Biochemist: HPt domains relay phosphate through a histidine, and a histidine sits in this site. Our target is an HPt domain-containing protein from Desulfuromonadales, facing an 80-residue minibinder.

Target: MHTDPATDIILQTPEIVNHPHIDSQDTLKNLGNNIELYREILDLFNSSIQLAQQDLVTAIGIGALPDVLQHAHKIKGMSFNVGAKRYAELARQIEYAASKGNLAACEQWLRSLSTELPQLQDVIAAINWHELH

Starting binder: SEAFNELLRRLLILAMKFYATAPAGGSEGARRQRARAREALDEIAREFAELRRRGALPEPVVRAFERTAESLRDFIEILQ

Backbone model:
């Protein structure tokens, strides 16, 4: 399969490649090992992230760069808070590209972002809360 | 500490709920929601500063808290 060189670079950056889809261990440590809180913010993330990504997709599709920046910042914030460091970094790349007026880069990074979300949600759905300590 | 854990809970729940609603635009409802979020964040920030003055918190925990609060404040301003 022939891949876009920009997509390959995104997949190879340290902030994306070296992180799991979700870094539960580091996040729990920063939350004082409060599993109940972590479960609560993950539920909020999981229930809202699909719509947030769709809003970003729409904003990119119509070239509304101020809206792209707004939606990318939101996704970055939500993702960082739950330890979804790959998804957060992809959102950060889109936010940065939007701040520079670079819609083409937004579109390229969006392909990687869209690929990550289903994998992230699969990992979240597979969390064994009884064994998380 | 229990005080810090409660403050962290308040910050994260505030942030995640505000991100989920993302009240943008000039409507009175949206402006009120943004104002309430700013007031809540200001209160949390004041309480955090008090806890920090007592020297109870490790530096990595402080940096994580401040990053979360700063990101939320930036988002509230983006929506203005």

Structural biologist: That is the target's His73, on a mostly helical surface met by binder helices 1 and 3. Structures and outcomes here are all computed, not measured. Each candidate mutates the template, the best binder so far, and is compared with it.

Biochemist: Take Y19W+A22S+I78L. Tyr19 in helix 1 lies against target Lys74, Gly77 and Met78, loop residue Ala22 grazes Lys74, and Ile78 in helix 3 meets Gln70 and His73.

Structural biologist: It ranks about the same, so the template stays. Trp19 adds target Asn81, Ser22 hydrogen-bonds to Lys74, and Leu78 reaches Leu69, while binder Met16 loses Asn81.

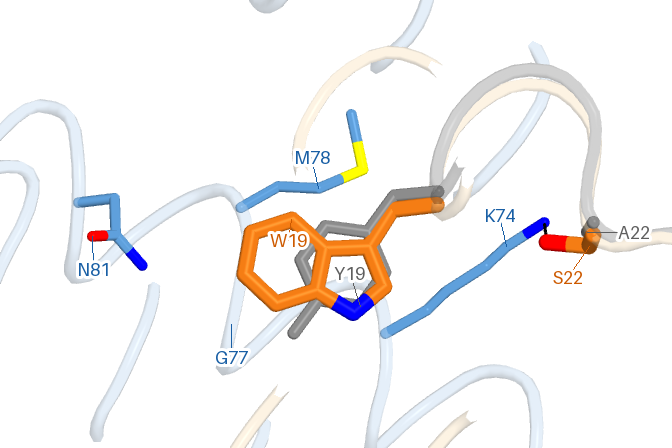
Y19W and A22S beside target Lys74, Gly77, Met78 and Asn81, with old side chains gray, new ones orange and target residues blue. The close-ups each come from a single predicted structure, whose polar contacts are dashed; the text goes by what most predictions agree on, which may be fewer bonds.

Biochemist: F75Q? This helix 3 ring covers target Gln70, His73 and Lys74.

Structural biologist: No real change. Glutamine keeps His73 and Lys74, suggesting that this polar patch doesn't require a ring.

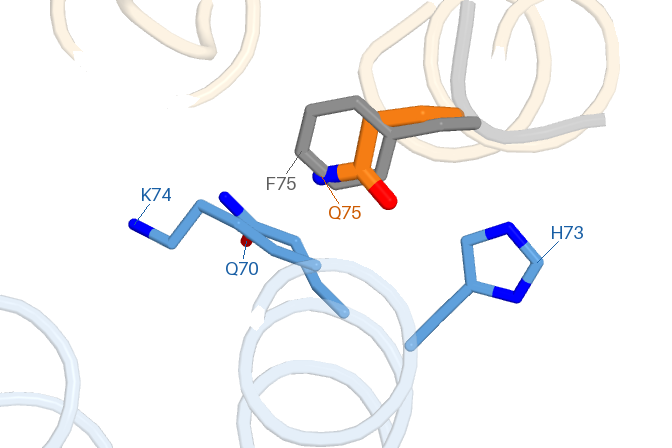
F75Q with target Gln70, His73 and Lys74.

Biochemist: L12Q, where helix 1 meets target Leu37, Ile41 and Asn81?

Structural biologist: The ranking holds. Gln12 lies against target Leu31 and Leu37 instead, perhaps compensating for what it leaves.

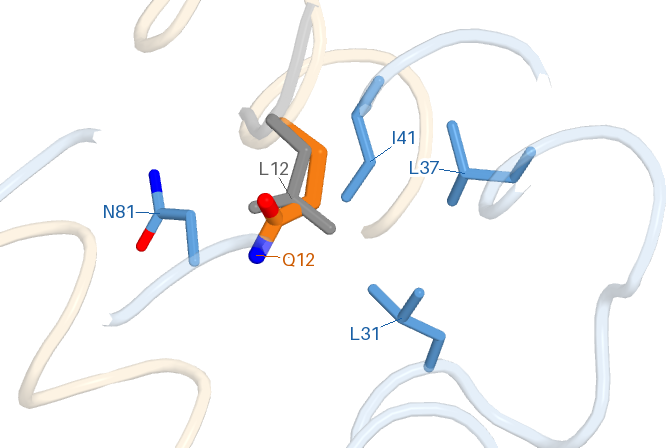
L12Q with target Leu31, Leu37, Ile41 and Asn81.

Biochemist: A24P? That loop alanine only brushes target Gln70.

Structural biologist: A tie. Proline makes no lasting contact, so the position seems peripheral.

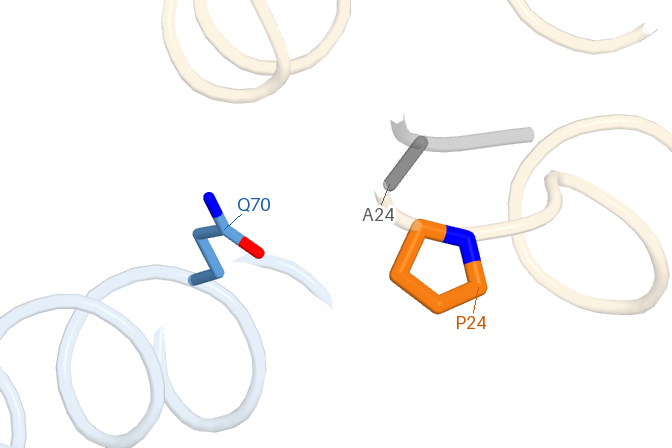
A24P near target Gln70.

Biochemist: Now R9H+A64F+I78L. Arg9 in helix 1 touches target Leu37 and salt-bridges Glu40. In helix 3, Ala64 meets Asn30, and Ile78 meets Gln70 and His73.

Structural biologist: This ranks better and becomes the template. His9 keeps Leu37 and hydrogen-bonds to Glu40, Phe64 spreads across target Asn30, Leu31, Phe80 and Asn81, and Leu78 adds Leu69. The ring plausibly buries hydrophobic surface that alanine cannot reach, but the credit belongs to the set.

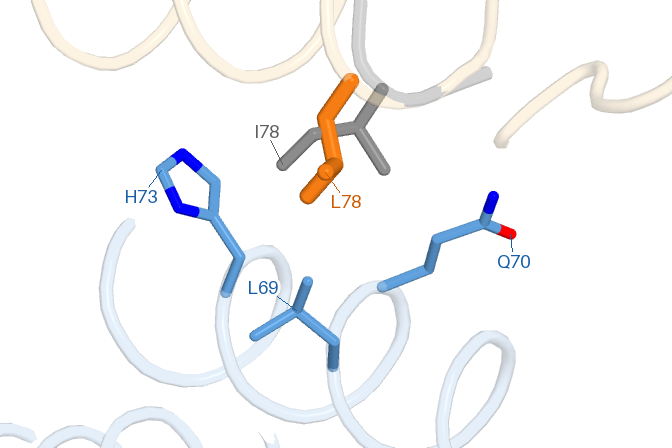
I78L with target Leu69, Gln70 and His73.

Biochemist: Y19Q+F75L+L78N? Tyr19 covers target Lys74, Gly77 and Met78, while Phe75 and Leu78 lie along the stretch around His73.

Structural biologist: Far worse, and it is dropped. Gln19 loses Gly77, Leu75 only skims Gln70, and Asn78 has just a backbone hydrogen bond to Gln70. Binder Met16, Phe64 and Ser71 lose contacts too. Shrinking neighboring side chains together probably loosens the whole patch.

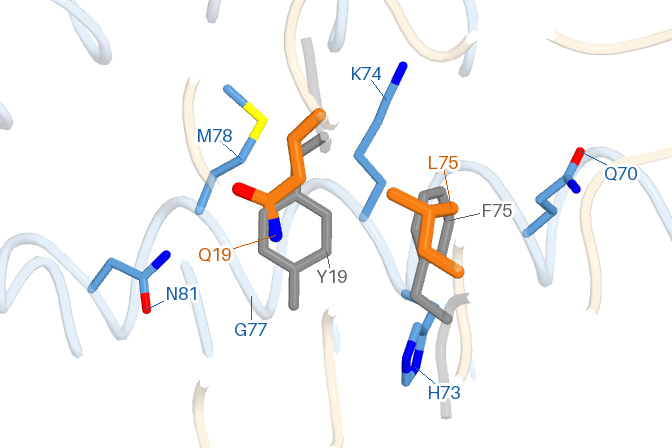
Y19Q and F75L with target Gln70, His73, Lys74, Gly77 and Met78.

Biochemist: L8N, at a helix 1 leucine resting on target Leu31?

Structural biologist: It ranks level. Asparagine only grazes target Asn30, Leu31 and Leu37, so that hydrophobic contact appears dispensable.

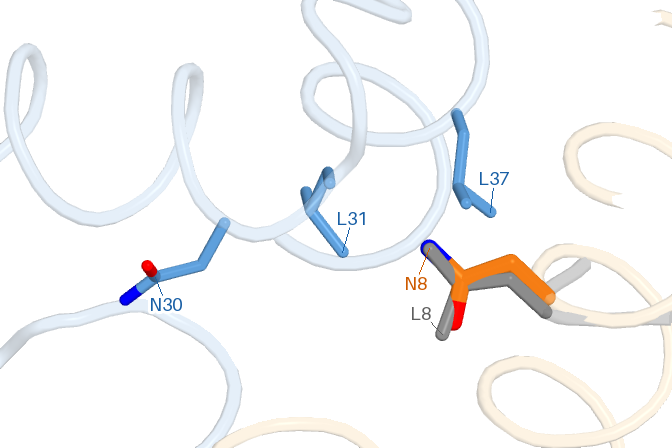
L8N with target Asn30, Leu31 and Leu37.

Biochemist: N5Y+K17N+Y19Q, all in helix 1? Asn5 brushes target Leu31, Lys17 brushes Leu44, and Tyr19 sits over Lys74, Gly77 and Met78.

Structural biologist: About even. Tyr5 settles against Leu31 and Gly32, Asn17 stays marginal, and Gln19 again loses Gly77. Either glutamine is tolerable there or Tyr5 offsets it.

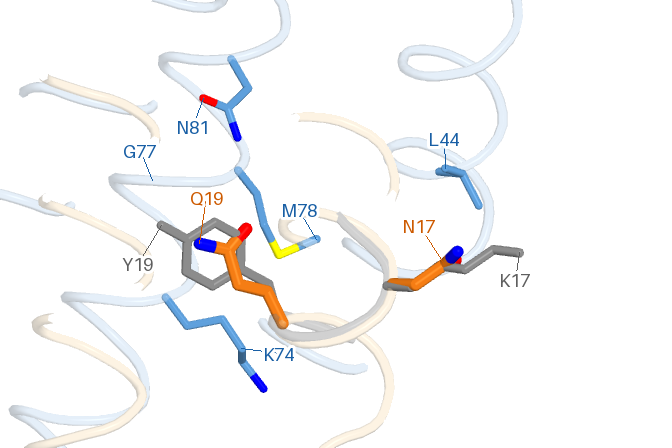
Y19Q and K17N with target Leu44, Lys74, Gly77 and Met78.

Biochemist: Y19F alone removes the hydroxyl from that same ring over target Gly77.

Structural biologist: That ranks worse, so tyrosine stays. Phenylalanine touches the same residues, leaving the drop unexplained. A polar group may help, since tyrosine, tryptophan and glutamine all have one.

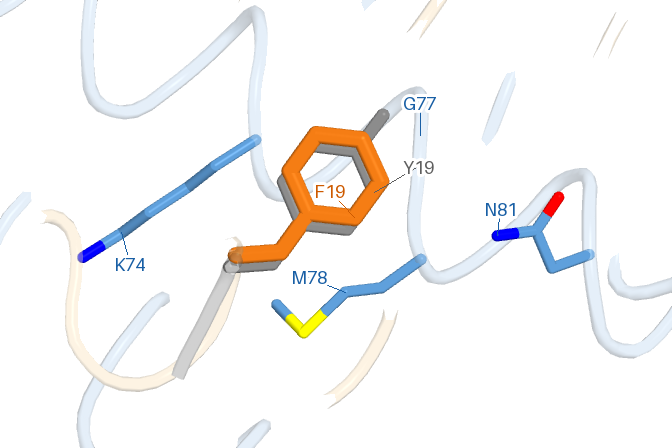
Y19F with target Lys74, Gly77, Met78 and Asn81.

Biochemist: L11H? Leu11 is in helix 1, without steady target contact.

Structural biologist: It ranks better and is carried forward. His11 makes no steady contact either. Binder Phe4 gains target Gly32, and binder Thr68 trades a hydrogen bond to Asn81 for packing against Phe80 and Asn81. The effect looks indirect, possibly a shift in how the helices sit.

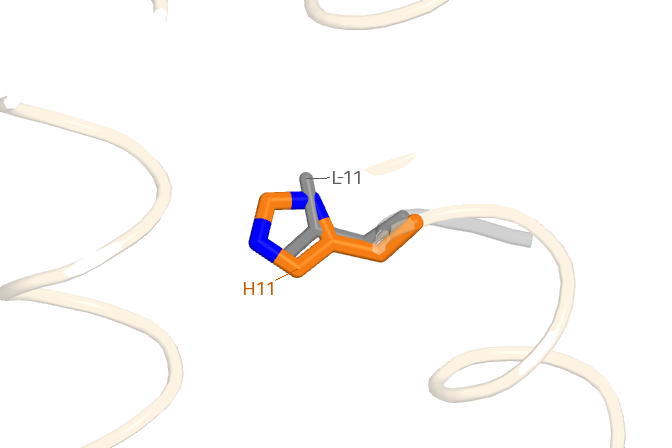
L11H, with no target residue close enough to draw.

Biochemist: N5S+H9F+L12H? Asn5 skims target Leu31 and Asn34, His9 touches Leu37 and bonds to Glu40, and Leu12 meets Leu37, Ile41 and Asn81.

Structural biologist: No net movement. Ser5 stays marginal, Phe9 trades Glu40 for Glu36, and His12 leaves Ile41 but hydrogen-bonds to Asn81. Gains may balance losses.

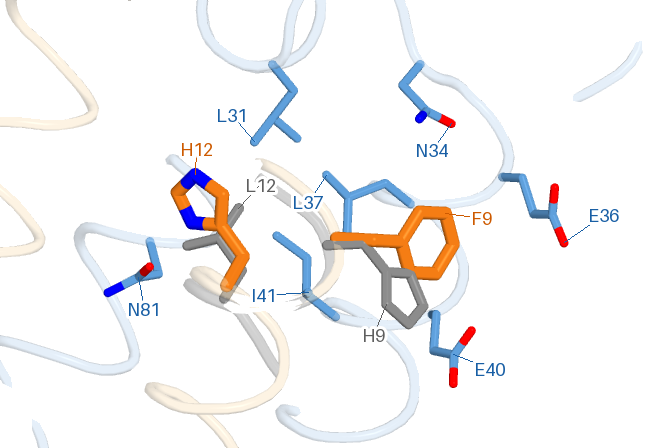
L12H and H9F with target Glu36, Leu37, Glu40, Ile41 and Asn81.

Biochemist: F75L by itself? The ring now contacts target His73 and Lys74.

Structural biologist: Essentially unchanged. Leucine keeps both, so this mutation alone seems unlikely to explain the earlier large drop.

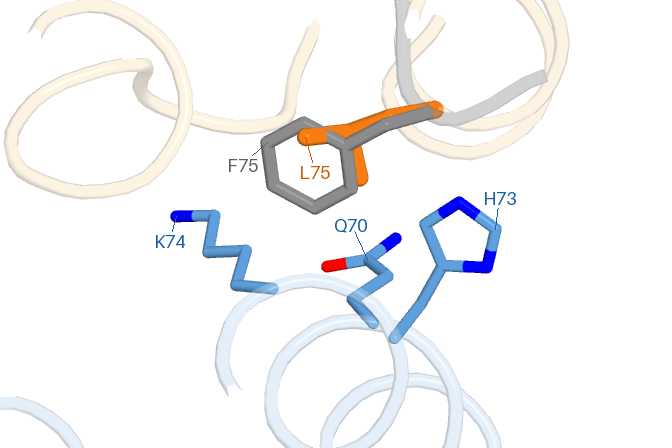
F75L with target Gln70, His73 and Lys74.

Biochemist: N5S+Y19W+L79T? Asn5 is at the rim by target Asn34, Tyr19 covers Lys74, Gly77 and Met78, and Leu79 in helix 3 touches Gln70.

Structural biologist: The candidate ranks far worse. Ser5 loses touch, Trp19 and Thr79 keep their partners, and binder Leu78 loses its backbone bond to Gln70. The other mutations have appeared in neutral combinations, so suspicion falls on threonine, a poorer helix former, without isolating it.

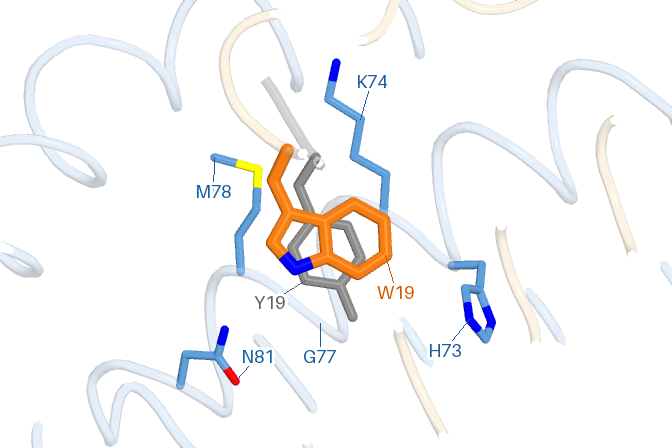
Y19W with target His73, Lys74, Gly77, Met78 and Asn81.

Biochemist: N5Q lengthens the side chain that grazes target Leu31 and Asn34.

Structural biologist: Neither better nor worse. Gln5 hydrogen-bonds to Asn34 and the target's Gly32 backbone, but such rim bonds probably just replace bonds to water.

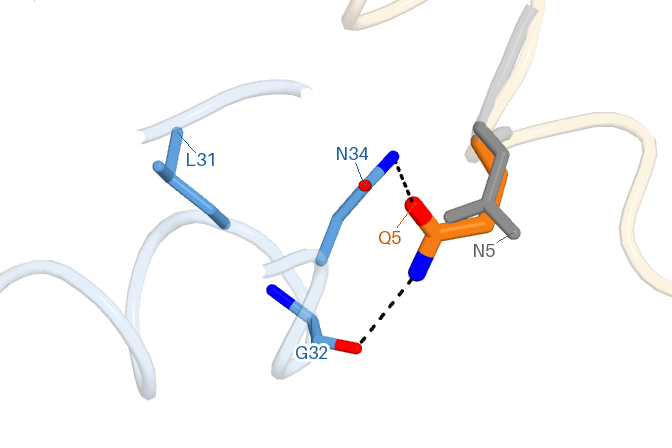
N5Q with target Leu31, Gly32 and Asn34.

Biochemist: Y19F+A20L+L79R? Tyr19 lies over target Lys74, Gly77 and Met78, its neighbor Ala20 brushes Ser48, and Leu79 meets Gln70.

Structural biologist: This one ranks far worse. Phe19 keeps its partners, Leu20 presses against Ser48, and Arg79 hydrogen-bonds to Gln70. Y19F is already unfavorable alone, and losing Leu79 may add to that.

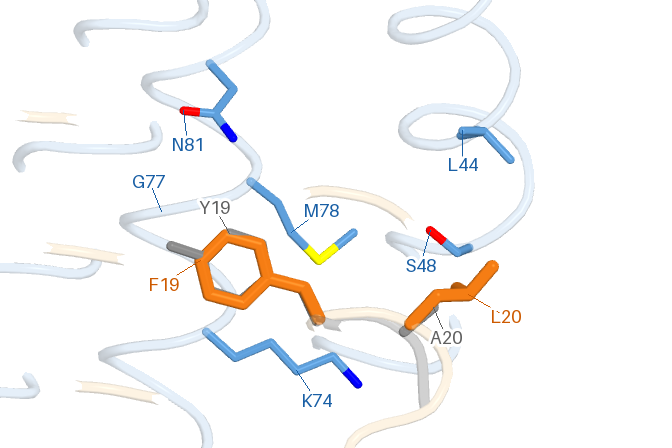
Y19F and A20L with target Leu44, Ser48, Lys74, Gly77 and Met78.

Biochemist: L12Y+F64T+T68Q? Leu12 meets target Leu37, Ile41 and Asn81. In helix 3, Phe64 spans Asn30, Leu31, Phe80 and Asn81, and Thr68 shares the last two.

Structural biologist: It ranks alongside the template. Thr64 retains only Asn30, with a hydrogen bond, but Tyr12 picks up Leu31, and Gln68 holds Phe80 and bonds to Asn81. Neighbors can apparently cover for the missing ring.

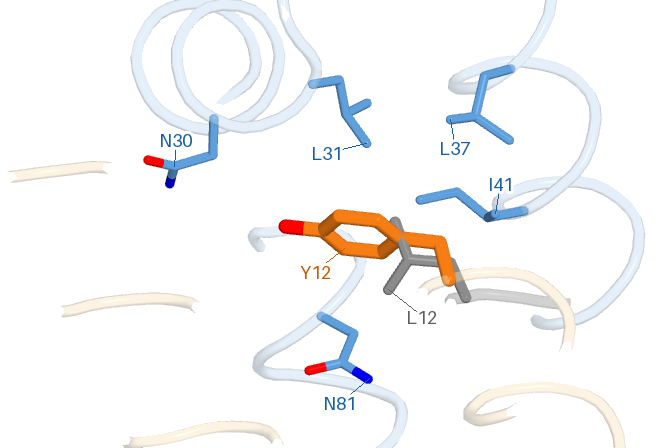
L12Y with target Asn30, Leu31, Leu37, Ile41 and Asn81.

Biochemist: R54E reverses a charge in helix 2, which has no steady target contact at that position.

Structural biologist: The ranking stays put. Glu54 is likewise out of contact, so its charge probably matters little.

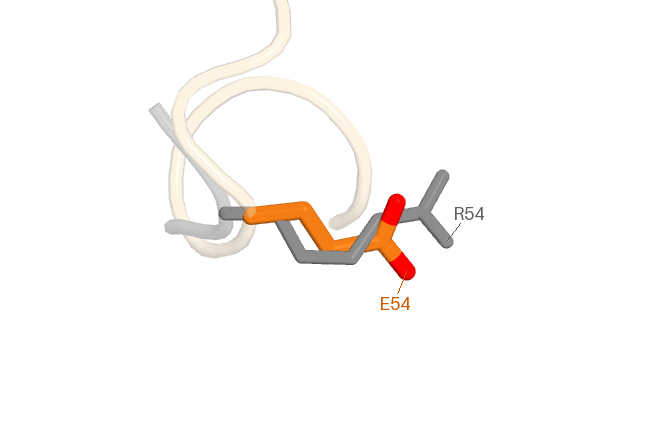
R54E, with no target residue close enough to draw.

Biochemist: Which design comes out best, and what does this target want?

Structural biologist: The best carries R9H+L11H+A64F+I78L and ranks better than the start, with a confidently predicted interface.

Final binder: SEAFNELLHRHLILAMKFYATAPAGGSEGARRQRARAREALDEIAREFAELRRRGALPEPVVRFFERTAESLRDFIELLQ

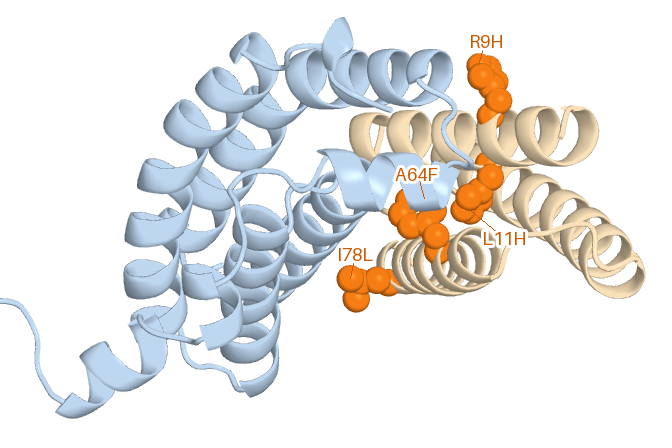
The final complex, with the target pale blue, the binder pale orange and side chains differing from the start as orange spheres.

Structural biologist: The predictions favor a hydrophobic center with adaptable edges. Binder Met16 lies among target Ile41, Leu44, Phe45, Met78 and Asn81, though no mutation tests it. Tyrosine suits position 19, over target Gly77. His9 by target Glu40, Phe64 by Leu31 and Phe80, and Leu78 by Leu69 and His73 help as a set, while His11 helps from outside the interface. Binder positions 8, 12 and 75 each accept a polar replacement, and extra rim hydrogen bonds bring no predicted gain.

Avoid phenylalanine at 19, and avoid shrinking 19, 75 and 78 together. Keeping Leu79 is prudent, since both candidates that replace it rank far worse, although both also change Tyr19.